A lone tryptophan sits in a loop of this binding site, on a surface rich in charged and polar residues. The target is a GmrSD restriction endonucleases C-terminal domain-containing protein from Arcanobacterium.

Target sequence: MLTNVLLSAVLALTPAQLSANTPDDITLTSEQAINFLQNHMTADNPDPHHGQLYSGNRTNLFGSAWKDVDHNKCDTRNDILSRDLFDTDYSEEPGIQDITQGVKKGKSGCRNATVYSGKLNDPYTGKIIDFKRGKESGSKVQIDHVIPLGYAYRHGAWAIAKNGGKNVMEQFANDPLNLLAVDGKANNVKKDKGPSEWMPDNSAFKCEYALRMTAVLQRYNSFGFTFDDKDKSTLIGLFHGECAGKSFNYRAPMTGHNTKAEVLSDSVETEDPSLNEAAIK

The binder is a 69-residue minibinder with three helices.

Starting sequence: MELTREEATELMEEAFKAGDDEALIAVMAQLGSQYAGFTEEDFSSWNFSSFKDFDEFIDAYFDEISYYK

Computed backbone of the complex, before any changes:
Amino acid sequence: MLTNVLLSAVLALTPAQLSANTPDDITLTSEQAINFLQNHMTADNPDPHHGQLYSGNRTNLFGSAWKDVDHNKCDTRNDILSRDLFDTDYSEEPGIQDITQGVKKGKSGCRNATVYSGKLNDPYTGKIIDFKRGKESGSKVQIDHVIPLGYAYRHGAWAIAKNGGKNVMEQFANDPLNLLAVDGKANNVKKDKGPSEWMPDNSAFKCEYALRMTAVLQRYNSFGFTFDDKDKSTLIGLFHGECAGKSFNYRAPMTGHNTKAEVLSDSVETEDPSLNEAAIK
Amino acid sequence: MELTREEATELMEEAFKAGDDEALIAVMAQLGSQYAGFTEEDFSSWNFSSFKDFDEFIDAYFDEISYYK
């Protein structure tokens, strides 16, 4: 009875409506992740791009980099830096203003229009990294797609484009769930690899990395997005083993406010209190 | 054998300041190919004169290759 009513409410949401909105909050446990990977995931299609090379087609498929898909008048890159860095210096475009002296809107209405500097507690290495734009240290922090776009190109991004259209592709490519500020060197080593080929060296983040990947895969699976079998097997093995009994909690940015001051929520709530302090306490 | 991020940055700065777009694209593609299979085609439409200075360019370059990998 209540279950039928809840299913009816969920079924009222269309793929097009979901593609136009900022993605919702997620709670995903290791048990739920196993169930999804074993029983609900679509089969991989290893050649969904029909011979088109990813090089030379990156913008055609995924659109312009860092597009403002949540309509907060800030590009996605600065939204992620503002979320993930601490001790930050911000400015507004143009007329670069230091927002550390008070809350100020930029000319576009973006409070986080440019993050010039800050510190990162890097999830991939577990180290603190100083960030400042420019040739000396700007590349030390990069925004990584947890599931890289090159990986997605090989494993179902074509199906997202076919079934969800341009808006869903732009949402996928700019989804804060799939984006992290990380160490640039670790990101270079990762490249476009899936989880069977690369995992973060920071053991305290490994289970969040695996659960976050699975959450992204689950979000776009109805459009045909998938992983290959060895990557699925790797994730299932982690959730049965060293990542058993873990949970991942993601709070999506709030929408509808005059300013897009996001409630940043990138915490992993686990049963192990020794993990990082990303949880709200 | 491989071009380091620091070596590539120096070569890109030299090419950028000289206005040598062909050399600049070649270095961008060489580093980008090591990173995630970028080619010169990925950078051929860039308007290098639109950047205020090299710092603005190099930030945009690393942001680009990070995004599209």

All structures and binding outcomes here are computed, and none comes from an assay. Each variant is built on the best design so far and compared with it.

## Variant 1: Position 5

Problem: What happens on changing arginine 5 to asparagine in the binder's first helix?

Solution: The modelled interface improves greatly. Arg5 lies against the target's Ser139 and hydrogen-bonds to its backbone, whereas Asn5 bonds to the target's Asn188 and Gly184 backbone. A short amide seems to suit these polar partners, even though some hydrogen bonds disappear elsewhere. Asn5 is carried forward.

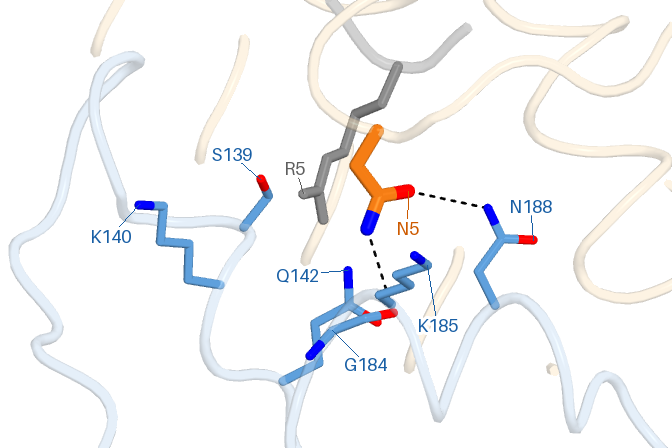
Arginine 5 to asparagine, with the old side chain gray, the new one orange, and target residues including Ser139, Gly184 and Asn188 blue. The close-ups each come from a single predicted structure, whose polar contacts are dashed; the text counts only contacts that most of the models share.

## Variant 2: Positions 36 and 62

Problem: How does the binder fare with alanine 36 to glutamate in a loop and phenylalanine 62 to histidine in helix 3?

Solution: It comes out far behind in the prediction, and both substitutions are dropped. Glu36 brings negative charge close to the target's Asp192, while His62 preserves packing against the target's Ser139. Repulsion is plausible, but neither change is isolated.

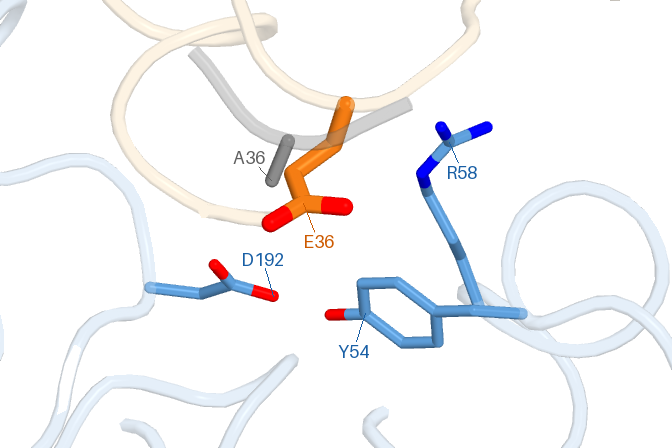
Alanine 36 to glutamate, with the target's Tyr54, Arg58 and Asp192.

## Variant 3: Positions 9 and 36

Problem: What about threonine 9 to isoleucine in helix 1, together with alanine 36 to glycine?

Solution: The pair is predicted to boost binding, and both are kept. Ile9, like threonine, only grazes the target, and Gly36 retains a backbone hydrogen bond to the target's Arg58. The binder's Thr39, Tyr67 and Tyr68 gain hydrogen bonds, suggesting a subtle repositioning that either substitution could cause.

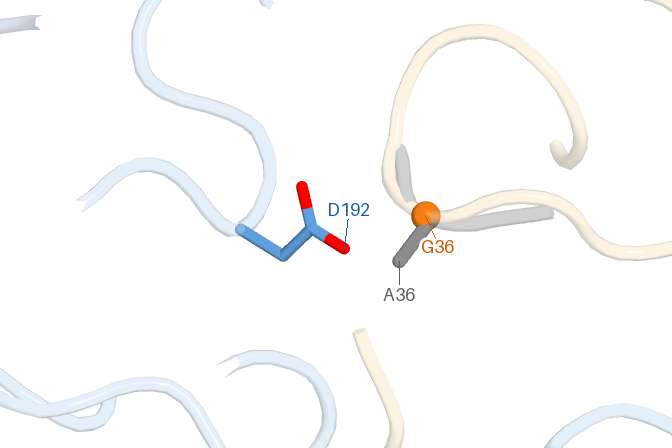
Alanine 36 to glycine, with the target's Asp192.

## Variant 4: Position 68

Problem: At the end of helix 3, what does tyrosine 68 to asparagine do?

Solution: The modelled interaction gets much weaker, so tyrosine stays. The binder's backbone still bonds to the target's Tyr54 and Arg58, but hydrogen bonds to the target's Gly63 and Ala65 vanish, along with packing against that alanine. Asparagine may be too short to fill this space.

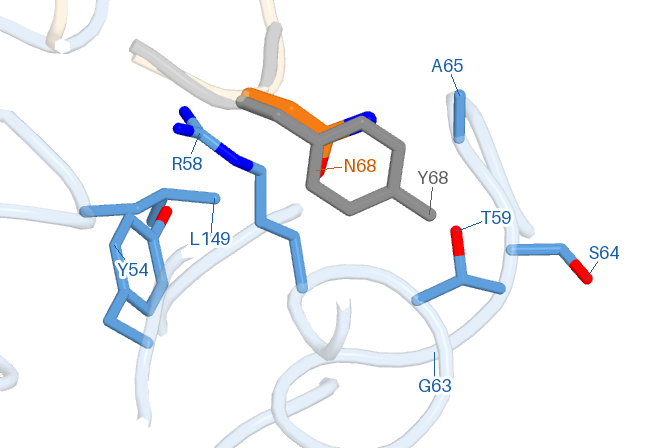
Tyrosine 68 to asparagine, with the target's Arg58, Gly63 and Ala65.

## Variant 5: Position 58

Problem: Does isoleucine 58 to valine, in helix 3, make a difference?

Solution: Predicted binding is about the same. Both side chains rest against the target's Lys135, so isoleucine's extra carbon appears dispensable. The best design so far keeps Ile58.

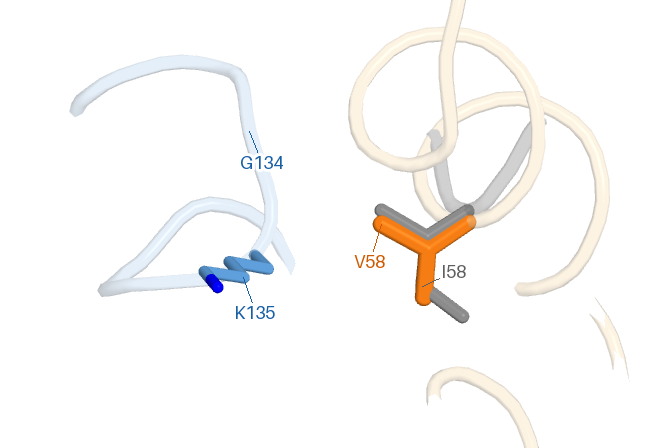
Isoleucine 58 to valine, with the target's Gly134 and Lys135.

## Variant 6: Positions 58 and 68

Problem: What if isoleucine 58 to valine comes with tyrosine 68 to lysine?

Solution: The variant draws level in silico and is not adopted. Lys68 gives up tyrosine's bonds to the target's Gly63 and Ala65, but still lies against the target's Arg58 and adds a hydrogen bond to neighboring Thr59. Its long chain may provide reach that asparagine lacks.

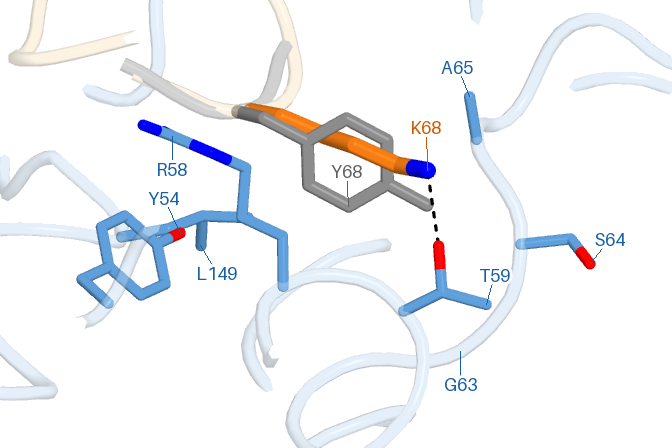
Tyrosine 68 to lysine, with the target's Arg58, Thr59 and Ala65.

## Variant 7: Positions 35 and 63

Problem: What follows from tyrosine 35 to tryptophan in helix 2, plus aspartate 63 to tyrosine in helix 3?

Solution: The modelled interface deteriorates sharply, and neither is kept. Trp35 hydrogen-bonds to the target's Asn188 in place of Gln142, and the binder's Asn5 loses its bonds. Tyr63 trades a salt bridge with the target's Arg77 for packing against the target's Trp66, Arg77 and Ile143. Either loss of polar pairing could be responsible.

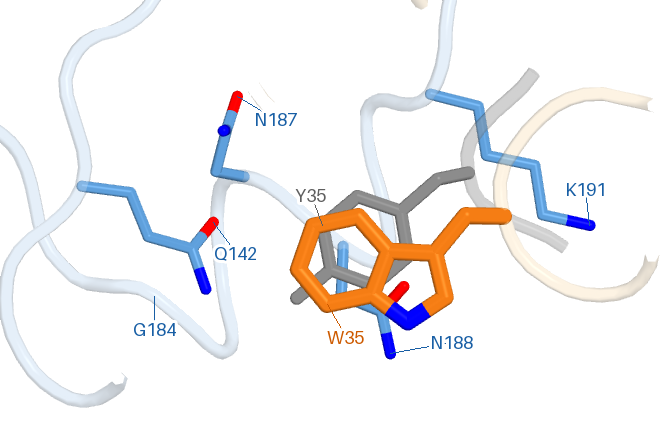
Tyrosine 35 to tryptophan, with the target's Gln142, Gly184 and Asn188.

## Variant 8: Positions 48 and 68

Problem: How does phenylalanine 48 to leucine, in a binder loop, combine with tyrosine 68 to lysine?

Solution: The prediction hardly moves, leaving the best design so far unchanged. Neither residue at position 48 makes lasting contact with the target. Lys68 again bonds to the target's Thr59, here also resting against its Arg58 and Ala65, which suggests that a ring is optional.

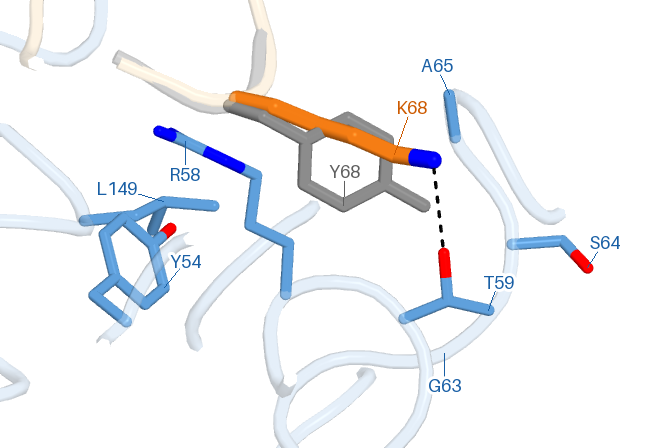
Tyrosine 68 to lysine, with the target's Tyr54, Arg58, Thr59 and Ala65.

## Variant 9: Positions 13 and 35

Problem: What is the effect of glutamate 13 to aspartate in helix 1, with tyrosine 35 to glutamate?

Solution: This variant underperforms badly in silico and is set aside. Asp13 keeps the salt bridge to the target's Lys135 but loses the packing. Glu35 only brushes the target's Asn188, giving up tyrosine's contacts with the target's Gln142 and Asp192. The contacts change more at position 35, although both substitutions may contribute.

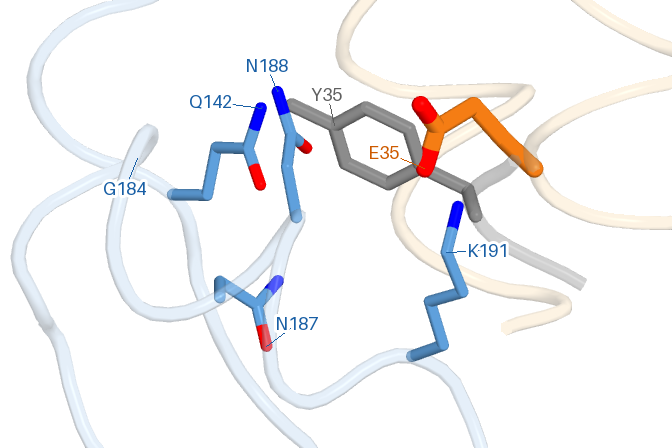
Tyrosine 35 to glutamate, with the target's Gln142 and Asn188.

## Variant 10: Position 35

Problem: How does tyrosine 35 to glutamine fare by itself?

Solution: It is predicted to diminish binding greatly, so Tyr35 remains. Gln35 still leans on the target's Asn188 but engages neither its Gln142 nor its Asp192. The binder's Asn5 and Gln34 also lose hydrogen bonds, hinting that tyrosine organizes the surrounding polar network.

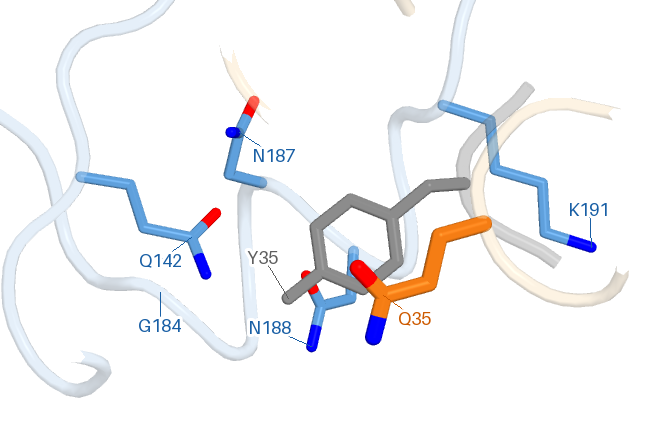
Tyrosine 35 to glutamine, with the target's Gln142, Gly184 and Asn188.

## Variant 11: Position 69

Problem: At the binder's C-terminus, what comes of lysine 69 to arginine?

Solution: Arginine comes out far behind in the prediction and is discarded. It keeps the salt bridge to the target's Asp144, but packing against the target's Asn187 and a backbone bond to its Leu149 are lost. The binder's Tyr67 also loses its bond to the target's Ala173. The broader charged group may fit poorly, though the contacts only partly explain so large a drop.

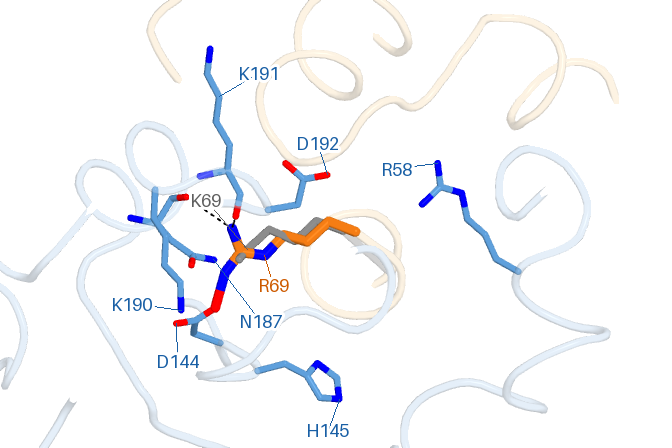
Lysine 69 to arginine, with the target's Asp144, Asn187 and Lys191.

## Variant 12: Positions 5 and 62

Problem: What happens with asparagine 5 to arginine alongside phenylalanine 62 to arginine?

Solution: The modelled interaction becomes far weaker, and neither is retained. Arg5 forfeits asparagine's bonds to the target's Gly184 and Asn188. Arg62 adds bonds to the target's backbone at Gly134 and Lys135, yet the binder's Tyr35 disengages from the target's Gln142. Undoing the earlier gain probably contributes, leaving the effect of Arg62 uncertain.

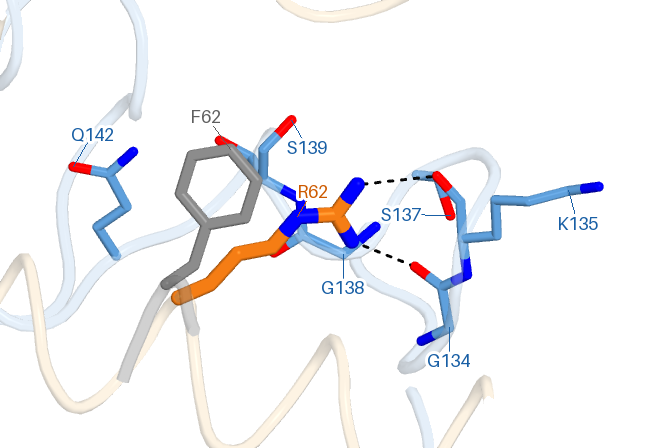
Phenylalanine 62 to arginine, with the target's Gly134, Lys135 and Ser139.

## Variant 13: Position 68

Problem: How does the design respond to tyrosine 68 to tryptophan?

Solution: The modelled interface holds steady, and Tyr68 stays. The larger ring adds packing against the target's Thr59, Phe62 and Leu149 but lacks tyrosine's hydrogen bonds to the target's Gly63 and Ala65. These changes may roughly cancel.

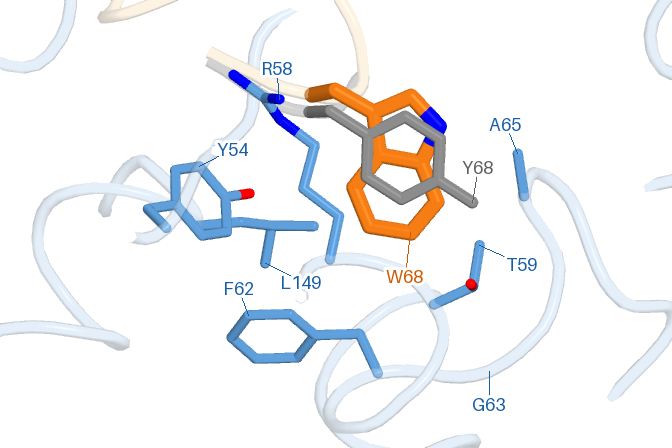
Tyrosine 68 to tryptophan, with the target's Thr59, Phe62 and Leu149.

## Variant 14: Position 35

Problem: What does tyrosine 35 to histidine do?

Solution: Histidine underperforms in silico and is not kept. Its smaller ring touches the target's Asn188 but loses the contacts with Gln142, and the binder's Asn5 and Gln34 again shed hydrogen bonds. Aromatic character alone seems insufficient without tyrosine's reach and hydroxyl.

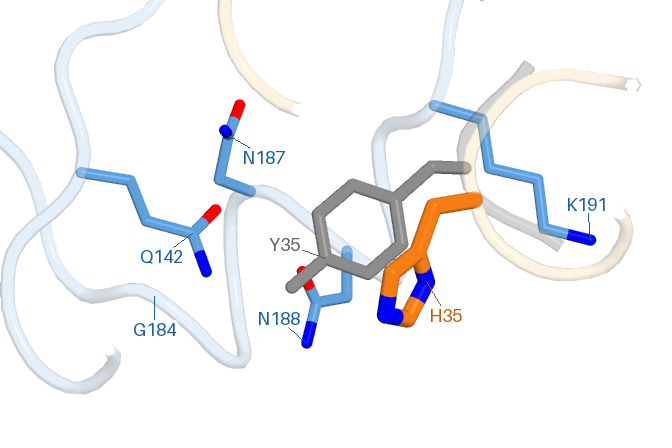
Tyrosine 35 to histidine, with the target's Gln142 and Asn188.

## Variant 15: Position 69

Problem: What is the result of lysine 69 to valine?

Solution: The substitution is predicted to diminish binding sharply, so Lys69 stays. Valine nestles against the target's Lys191 and Asp192, but cannot form lysine's salt bridge to the target's Asp144 and loses the hydrogen bond to its Asn187. A short hydrocarbon side chain appears ill suited to these polar partners.

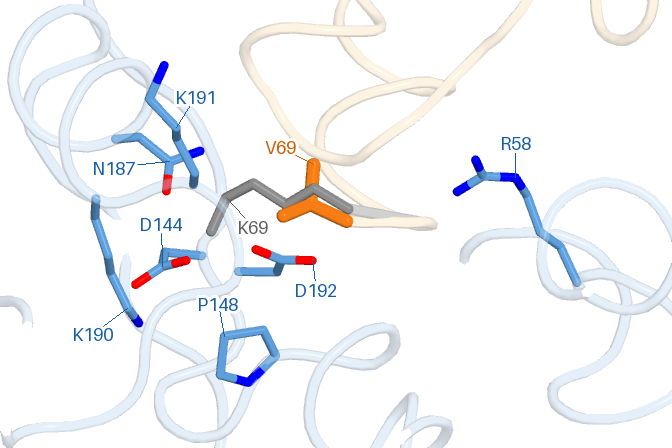
Lysine 69 to valine, with the target's Asp144, Asn187, Lys191 and Asp192.

## Variant 16: Positions 67 and 68

Problem: What do tyrosine 67 to asparagine and tyrosine 68 to serine do together in helix 3?

Solution: The modelled interface deteriorates greatly, and both are dropped. Asn67 keeps a backbone bond to the target's His145 but loses the ring's packing against the target's Ala65, Trp66, His145 and Leu149, plus bonds to its Ala173 and Asn174. Ser68 no longer reaches the target's Gly63 or Ala65. Lost bulk probably matters, though each substitution's share is unknown.

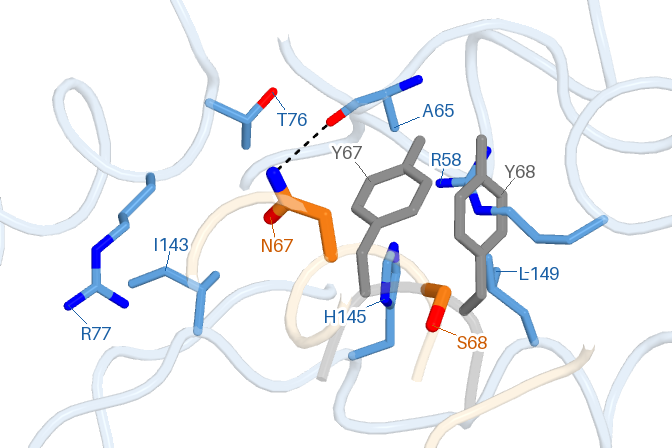
Tyrosine 67 to asparagine and tyrosine 68 to serine, with the target's Arg58, Ala65, His145 and Leu149.

## What the predictions favor

The best design overall is variant 3, which carries arginine 5 to asparagine, threonine 9 to isoleucine and alanine 36 to glycine. It far outperforms the starting design in silico, and its interface is predicted with confidence.

Final sequence: MELTNEEAIELMEEAFKAGDDEALIAVMAQLGSQYGGFTEEDFSSWNFSSFKDFDEFIDAYFDEISYYK

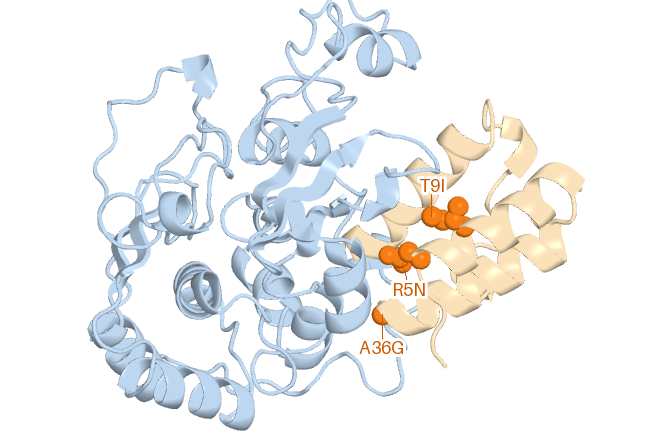
The whole final complex, with the target pale blue, the binder pale orange and side chains that differ from the start as orange spheres.

The predictions favor a binder anchored by its C-terminal residues. Tyr67 lies against the target's Trp66 and His145, although it is never changed alone. Position 68 appears to need a long or large side chain: tyrosine and tryptophan serve, as does lysine in the pairs tried. Position 69 favors lysine, paired with the target's Asp144, over both arginine and valine.

Around the target's Gln142, Gly184 and Asn188, the predictions favor the binder's small, polar Asn5 and the ring and hydroxyl of its Tyr35. Binder position 58 accepts either isoleucine or valine, while Ile9 and Gly36 are supported only as a pair.

The changes to avoid, by these predictions, are replacing the binder's Tyr35 or Lys69, restoring Arg5, and putting a short side chain at position 68. Paired substitutions also suggest, less firmly, keeping negative charge away from the target's Asp192 and preserving the salt bridge between the binder's Asp63 and the target's Arg77.